# Minibinder design against a Chloroflexota NUDIX domain-containing protein

Target sequence: MIPRTLCFITYGDEVLLLKGAPDKRIWANRYNGIGGHIERGEEIWTAARREIREETGLEVTDLRLRGIVHVDAGDPQRGVLLFVFTARSPTRQVSPSQEGTLVWVPWQDALHLDLVEDLPTLLPRLFQGPENAPPFLAHYRYDDQDRLVITFADL

Starting binder: SKEAKTAMMIFQALFNGKASDEVPDQFLEKLDAVEAAKTDAERQKLFSELLDFSYEEYPEMYYN

Predicted complex (target, then binder):
């Protein structure tokens, strides 16, 4: 099981997304949040802040754990634990990305973009609800009809 | 197949678009083999090998 971060940074009503570069084999023109690695011996909140700085150049405030996702491989050894954060940026000015283009978009308008498959469910969960909601728990798997099944558990 | 979809979901969660040029090509070749499998046993074996590939390529080689 590998732990990872996924961060959604806001400026006003806009969220920062990474649009995959058009020459990518798999991720061309597809939008996701800011994903990140957690280093050995690194505390997870610290990893999220570090990855945001490295990938975007932003110094964020109000970094909050919004949920934890079990990305289920159907194998007890080979899943991903995804720690989902939101944060606020004081500025729109970002560093260039080698992986694609960082784009500010109103989160509701983002629902019309070519999002990675979980974001149409995840973005409303993050931005329609109360700011002080406890972190959600979610489980991702595919069913026998090749449909992504997302199950939420309330704490 | 759900195996191919699951493998892609895991690969996306691990790399978030940040893999070296060769890794996505190798992944897709192995994914094609999972889709082309003629028995459930063969598909599960190839799926397991594809998950192993993704995990083995993940370490320090691919972080920024």
């Amino acid at each position: 099981m590998i732990p990872r971060t996924l961060c959604f940074i806001t400026y006003g009503d806009e969220v920062l997304l990474l649009k995959g570069a058009p020459d990518k084999r798999i991720w061309a023109n597809r939008y996701n949040g800011i994903g990140g690695h957690i280093e050995r011996g690194e505390e997870i909140w610290t990893a999220a802040r570090r990855e945001i700085r490295e990938e975007t150049g932003l110094e964020v405030t109000d970094l909050r754990l919004r949920g934890i996702v079990h990305v289920d491989a159907g194998d007890p050894q080979r899943g991903v634990l995804l720690f989902v954060f939101t944060a606020r940026s004081p500025t729109r000015q970002v560093s260039p990305s080698q992986e694609g283009t960082l784009v500010w978009v109103p989160w509701q308008d983002a629902l019309h973009l070519d999002l990675v498959e979980d974001l149409p469910t995840l973005l409303p969960r993050l931005f329609q609800g109360p700011e002080n909601a406890p972190p959600f728990l979610a489980h991702y798997r595919y069913d026998d009809q090749d449909r992504l099944v997302i199950t939420f558990a309330d704490l | 197949s759900k195996e191919a979809k699951t493998a892609m979901m895991i690969f996306q969660a691990l790399f978030n678009g940040k893999a070296s040029d060769e890794v996505p090509d190798q992944f897709l070749e192995k994914l094609d083999a999972v889709e082309a499998a003629k028995t459930d046993a063969e598909r599960q074996k190839l799926f397991s090998e594809l998950l192993d590939f993704s995990y083995e390529e993940y370490p320090e080689m691919y972080y920024n």

Every structure and outcome here reflects a computed view of the interface rather than a laboratory measurement.

## 1. Leu51→Lys and Tyr55→Leu

In the starting binder, the first reference, Leu51 and Tyr55 of helix 3 packed on target Arg78. Tyr55 also touched target Ile2 and hydrogen-bonded to the backbone of Arg78 and Gly79.

The mutant was predicted to bind far less strongly than the reference. It had no reliable pose. Lysine beside an arginine may have been repelled, though the edits were not separated.

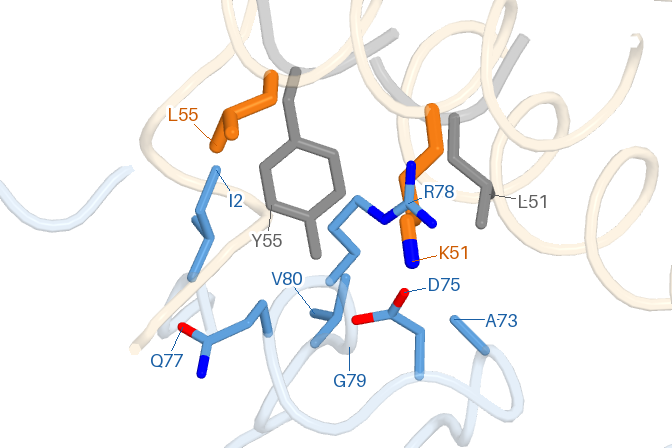
Leu51→Lys and Tyr55→Leu on the reference pose near target Ile2 and Arg78, with old side chains gray, new ones orange and target residues blue. The close-ups each come from a single predicted structure, whose polar contacts are dashed; the text follows the consensus of the predictions, so the two can differ.

## 2. Met9→Arg and Lys18→Glu

Met9, in helix 1, lay against target Val71, Tyr140 and Tyr142. Lys18, in the following loop, touched target Glu99 and formed a salt bridge with Glu55.

In the model, these edits left the binder much worse at binding, with no dependable placement. Either could have been responsible: one put charge on a hydrophobic patch, the other an acid among acids.

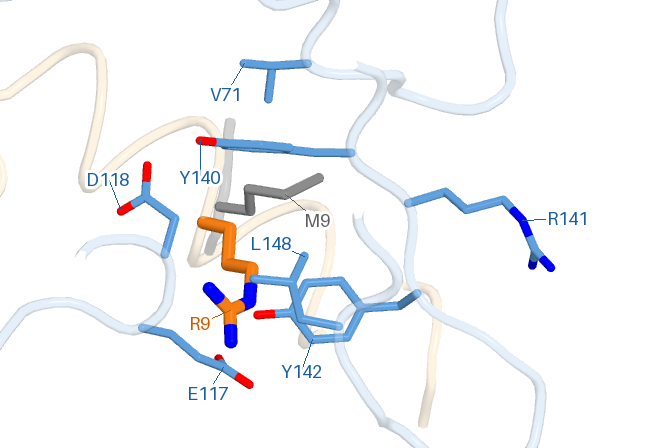
Met9→Arg on the reference pose, by target Val71, Tyr140 and Tyr142.

## 3. Leu14→Asn and Phe47→Leu

Leu14, in helix 1, packed on target Ile2 and Val80, and its backbone hydrogen-bonded to Arg4. Phe47, in helix 3, only grazed target Ala73.

Predicted binding after the edits was tentatively reduced, by a wide margin. No convincing pose emerged. Asparagine may have fitted poorly, or the binder's fold may have needed Phe47.

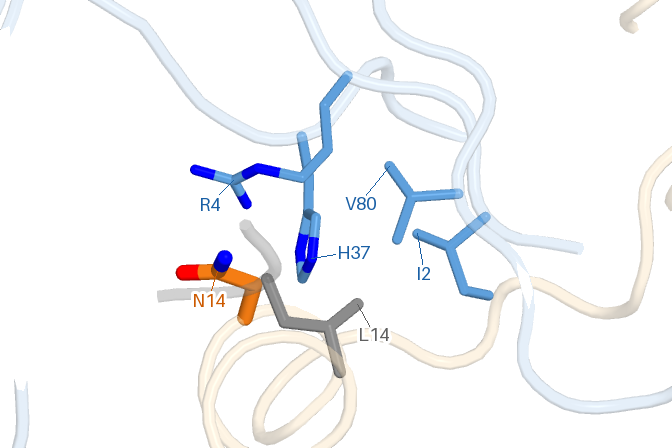
Leu14→Asn near target Ile2, Arg4 and Val80.

## 4. Ile10→Ser and Tyr58→Ser

Ile10, in helix 1, rested on target Val71, Ala73 and Gly79. Tyr58, in helix 3, touched target Ile2 and hydrogen-bonded to Arg4.

The pair seemed to diminish predicted affinity. Both serines made only faint contact, and binder Ser48 and Tyr55 lost hydrogen bonds to target Arg78. Removing two large side chains probably loosened the packing.

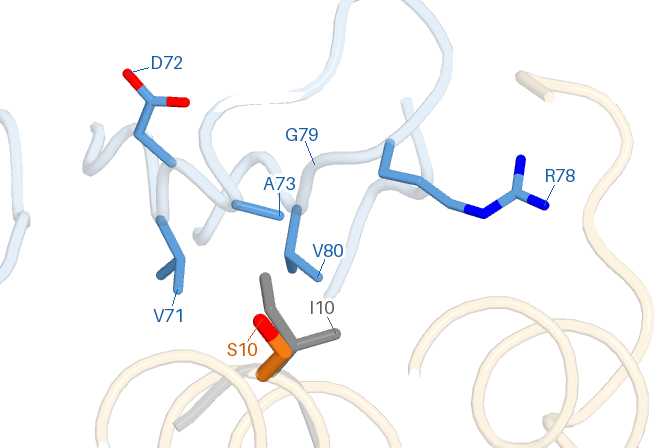
Ile10→Ser beside target Val71, Ala73 and Gly79.

## 5. Gln12→Asp and Lys18→Gly

Gln12, in helix 1, hydrogen-bonded to target Trp27, while Lys18 paired with target Glu55.

The mutant was predicted to bind about as strongly as the reference, which was retained. Asp12 packed on target Trp27, Gly18 made no lasting contact, and the pose shifted. A new salt bridge from binder Lys5 to target Glu117 may have offset the losses.

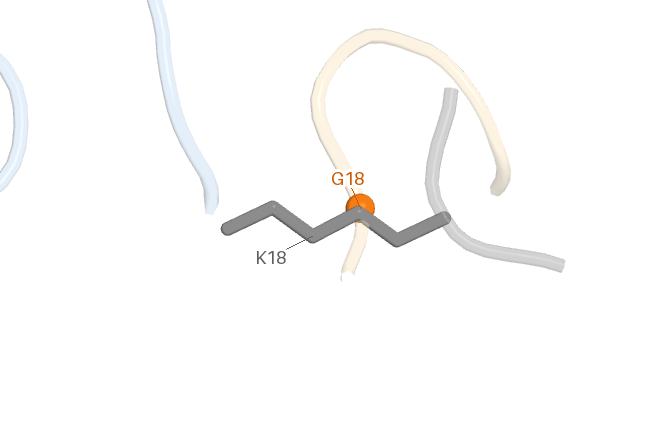
Lys18→Gly with the old binder overlaid on the new pose, and no target residue near enough to draw.

## 6. Tyr55→Ala and Tyr58→Ile

Both tyrosines packed on target Ile2, with Tyr55 also reaching the target's Arg78 loop and Tyr58 its Arg4.

In the model, the binder appeared no better or worse at binding, and the edits were dropped. Both replacements merely brushed target Ile2, while binder Met9 and Ile10 gained packing on target Leu148 and Val80, respectively. Neither ring seemed indispensable, which cast suspicion on Lys51 in mutant 1.

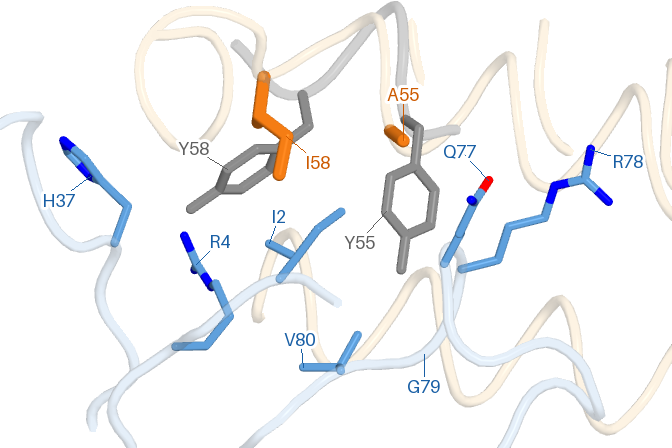
Tyr55→Ala and Tyr58→Ile near target Ile2, Arg4 and Arg78.

## 7. Ile10→Phe and Leu51→Ile

Ile10 sat on target Val71, Ala73 and Gly79, and Leu51 on the nearby Arg78.

Binding was provisionally predicted to fall sharply. Phe10 traded target Val71 for Val80, and Ile51 still touched Arg78, but the pose moved and binder Ser48 and Tyr55 lost their hydrogen bonds to that arginine. The bulkier ring or the altered branching may have disturbed a close fit.

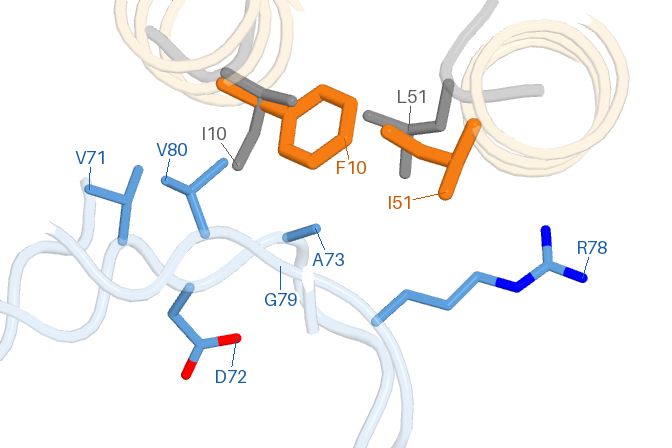
Ile10→Phe and Leu51→Ile by target Val71, Ala73 and Arg78.

## 8. Phe11→Tyr and Phe15→Met

These helix 1 phenylalanines both packed on target Trp27, and Phe11 also met Ile26.

The edits seemed to diminish predicted affinity greatly, leaving no trustworthy pose. Although conservative, they added a hydroxyl and removed a ring at a hydrophobic contact, and either change might have upset it.

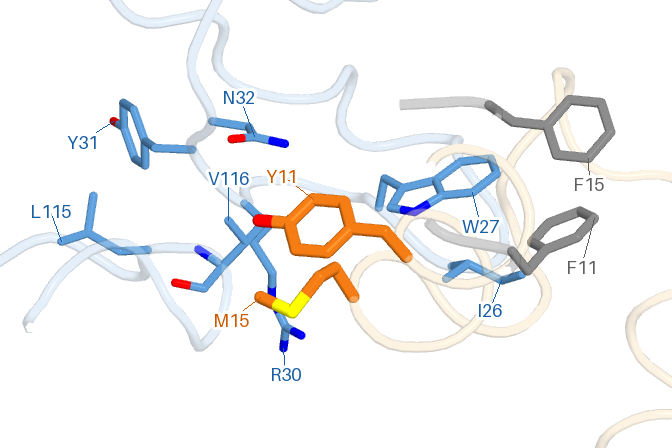
Phe11→Tyr and Phe15→Met on the reference pose, beside target Ile26 and Trp27.

## 9. Pro24→Ser and Tyr55→Phe

Pro24, in helix 2, touched target Ile26 and Trp27. Tyr55 packed on target Ile2 and Arg78 and hydrogen-bonded to that loop's backbone.

The mutant was predicted to bind more strongly and became the reference. Ser24 lay against target Arg25 and Ile26, while Phe55 packed on Ile2, Arg78 and Gly79 without the hydrogen bonds. Binder Asp21 gained a salt bridge to target Arg25, and binder Gly17 a backbone hydrogen bond to target Lys24. Removing proline may have let this region settle closer, but neither edit was tested alone.

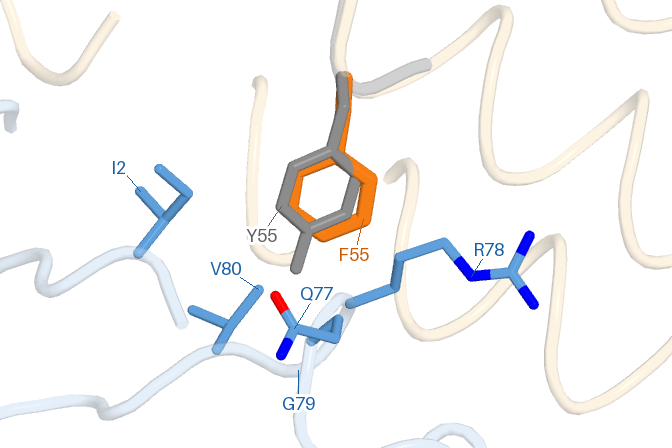
Tyr55→Phe among target Ile2, Arg78 and Gly79.

## 10. Gln12→Arg and Pro59→Asn

Gln12 packed on and hydrogen-bonded to target Trp27. Pro59, in helix 3, had no consistent target contact.

In the model, the edits appeared to leave the binder better at binding, and both entered the reference. Arg12 kept only the packing, and Asn59 grazed target Ile2. Binder Tyr58 gained packing and a hydrogen bond with target His37, and binder Phe27 reached target Ile26. Arginine can stack on tryptophan, and replacing proline may have relaxed helix 3, so the credit was uncertain.

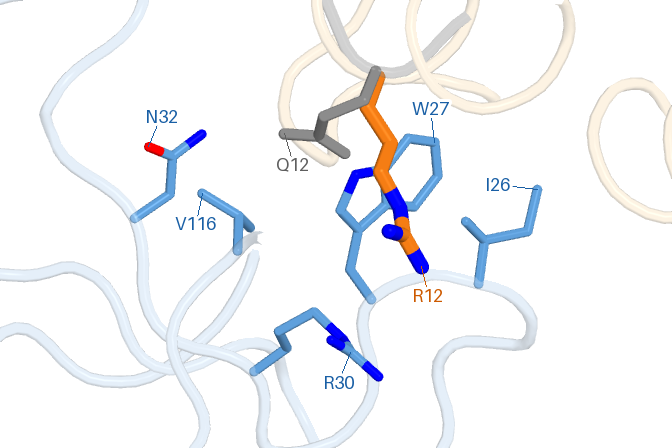
Gln12→Arg near target Ile26 and Trp27.

## 11. Phe27→Tyr and Phe55→Trp

Binder Phe27, in helix 2, packed on target Ile26, and Phe55 on target Ile2, Arg78 and Gly79.

Predicted binding was tentatively unchanged, so the reference stood. Tyr27 made weaker contact, while Trp55 kept the same partners. Position 55 apparently had room for a larger ring without clearly benefiting.

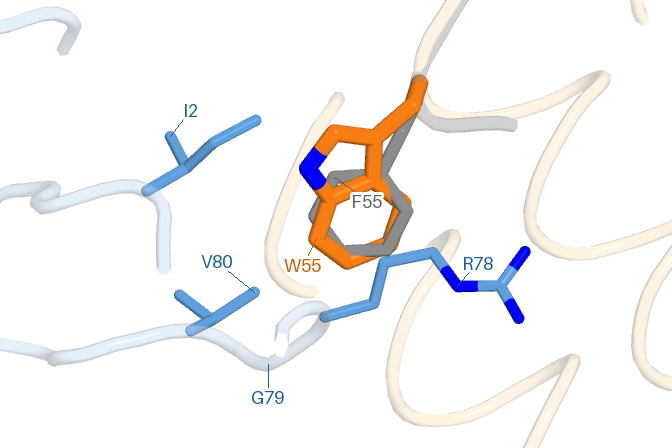
Phe55→Trp by target Ile2, Arg78 and Gly79.

## 12. Ala19→Arg and Leu51→Ala

Ala19, in the loop after helix 1, scarcely reached target Lys24. Leu51 packed on target Ala73 and Arg78.

These edits seemed to cut predicted affinity severely. Arg19 formed a salt bridge with target Glu99 but sat close to the like-charged Lys24. Ala51 nearly lost contact with target Arg78, and binder Ser48's hydrogen bonds to it disappeared. Repulsion, lost packing or both probably outweighed the new bridge.

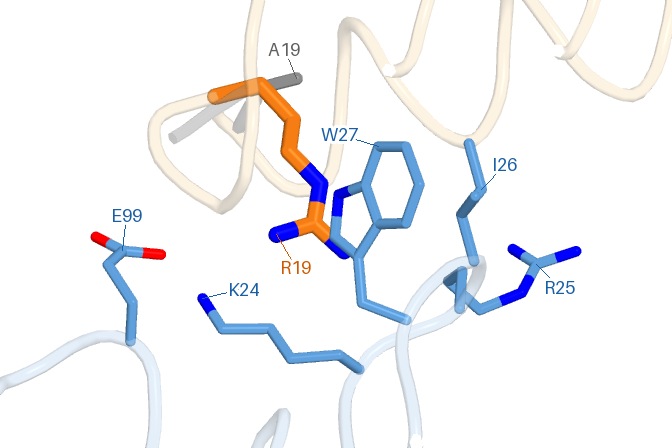
Ala19→Arg near target Lys24, Trp27 and Glu99.

## 13. Arg12→Gln and Leu51→Met

Arg12 rested on target Trp27, and Leu51 on target Ala73 and Arg78.

The mutant was expected to bind about as strongly as the reference and was set aside. Gln12 recovered its hydrogen bond to target Trp27, and Met51 kept the packing on Arg78. Flexible, nonpolar methionine apparently could stand in for leucine. The reversion also hinted that Asn59 had mattered more than Arg12 in mutant 10.

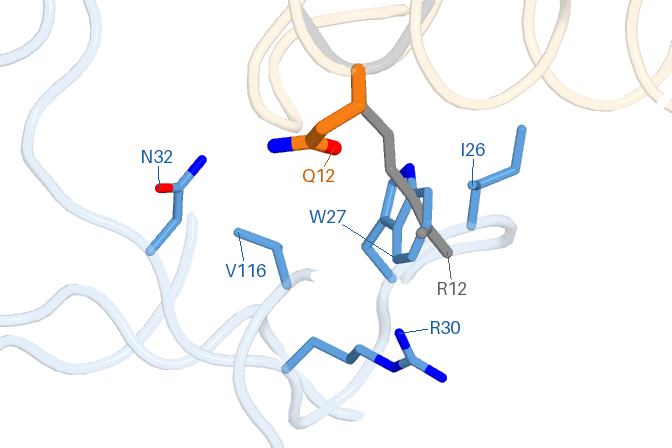
Arg12→Gln beside target Ile26 and Trp27.

## 14. Arg12→Glu and Leu14→Ser

Arg12 touched target Trp27. Leu14 packed on target Ile2 and Val80, with a backbone hydrogen bond to Arg4.

Modelled binding appeared no better or worse, and neither edit was kept. Glu12 moved to target Ile26. Ser14 held only the backbone bond, while binder Ile10 picked up target Val80, perhaps compensating. Polarity at position 14 therefore seemed insufficient to explain mutant 3.

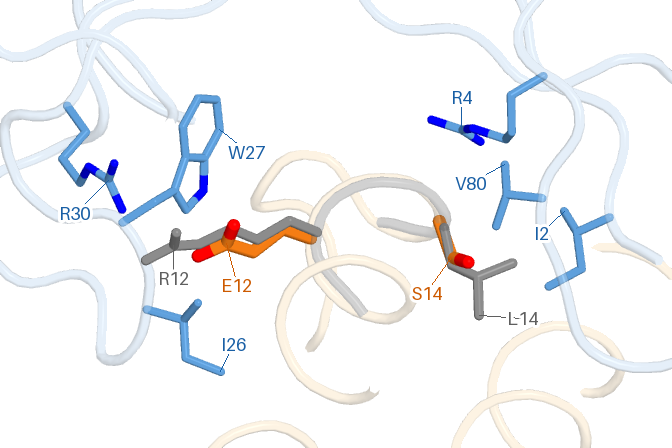
Arg12→Glu and Leu14→Ser near target Ile2, Arg4, Ile26 and Trp27.

## 15. Thr6→Phe and Tyr58→Asp

Thr6, in helix 1, touched target Ala73. Tyr58 packed on target Ile2, Arg4 and His37, hydrogen-bonding to the last two.

Predicted binding was tentatively much reduced. Phe6 spread across target Val71 to Ala73, Arg141 and Tyr142, while Asp58 had only a salt bridge to Arg4. Binder Ala13 lost its backbone bond to that arginine. Despite the added contacts, Phe6 may have crowded the interface, or Asp58 may have sacrificed useful nonpolar surface.

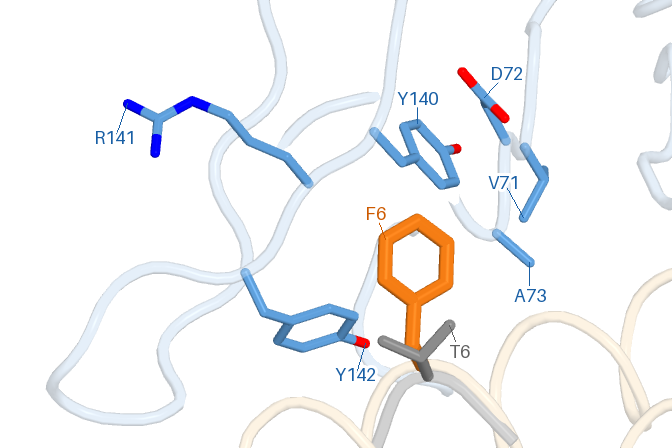
Thr6→Phe against target Val71, Ala73 and Tyr142.

## 16. Gly17→Thr and Lys18→Ser

Loop residue Gly17 lightly touched target Lys24 and Glu99, and Lys18 formed salt bridges with target Glu55 and Glu99.

The edits seemed to leave predicted affinity intact and were not adopted. Both new residues hydrogen-bonded to target Glu99, and Thr17 also engaged Lys24, plausibly making up for the lost bridges.

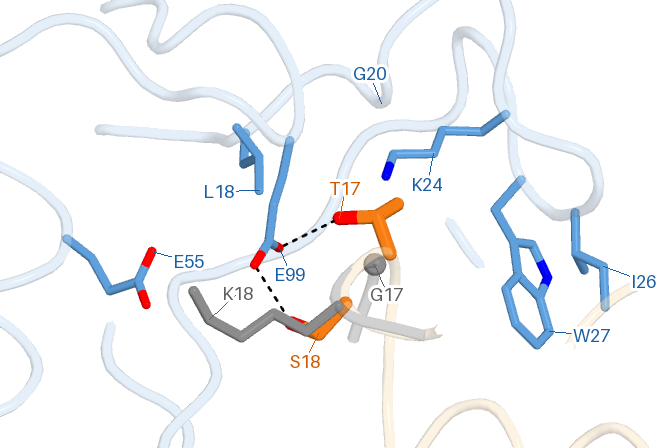
Gly17→Thr and Lys18→Ser near target Lys24, Glu55 and Glu99.

## 17. Gly17→Leu and Lys18→Phe

Again, Gly17 began with little contact and Lys18 with its bridges to target Glu55 and Glu99.

The mutant was predicted to bind about as strongly as the reference, which stayed. Leu17 packed on target Leu18 and Gly20, and binder Phe18 lay against both glutamates. This loop seemed to accept nonpolar side chains as readily as polar ones.

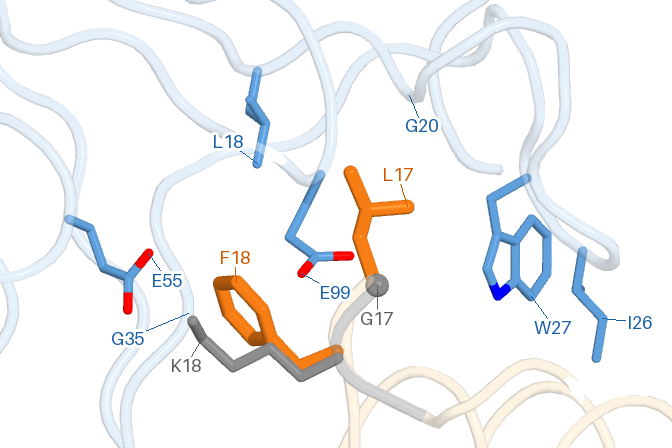
Gly17→Leu and Lys18→Phe by target Leu18, Gly20, Glu55 and Glu99.

## What the predictions favor

The best design was mutant 10, which carried Gln12→Arg, Pro24→Ser, Tyr55→Phe and Pro59→Asn. It had a confidently modelled interface and was predicted to bind better than the starting binder.

Final binder: SKEAKTAMMIFRALFNGKASDEVSDQFLEKLDAVEAAKTDAERQKLFSELLDFSFEEYNEMYYN

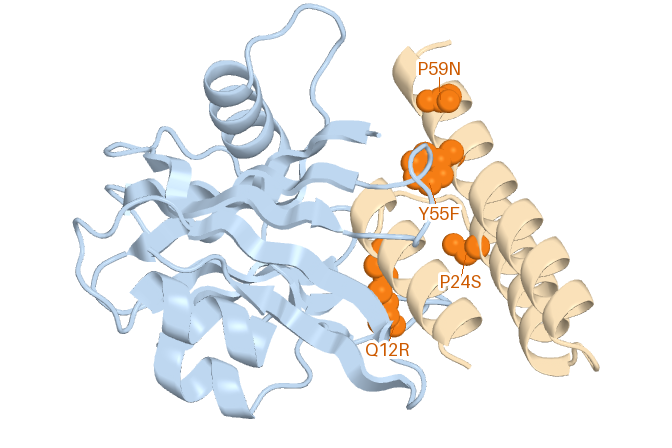
The final complex, with the target pale blue, the binder pale orange and side chains changed from the start as orange spheres.

Because edits came in pairs, preferences at single positions remained inferences. The predictions favored a hydrophobic face on binder helix 1: Met9 against target Tyr140 and Tyr142, medium-sized Ile10 against target Val71 and Ala73, and Phe11 against target Ile26 and Trp27, with Phe15 preserved alongside.

On binder helix 3, they favored leucine or methionine at 51, with Ser48 and Asp52 supplying polar contacts to target Arg78. Tyrosine at 58 engaged target Arg4 and His37, though isoleucine had been tolerated earlier. Phenylalanine suited 55 without being required. Both predicted gains included replacing a proline, at binder position 24 or 59.

Binder positions 12, 17 and 18 accepted varied chemistry. The substitutions to avoid, each seen in a mutant with much weaker predicted binding, included charge at 9, bulky rings at 6 or 10, lysine, isoleucine or alanine at 51, aspartate at 58, and like charges facing the target's acids from 18 or its Lys24 from 19.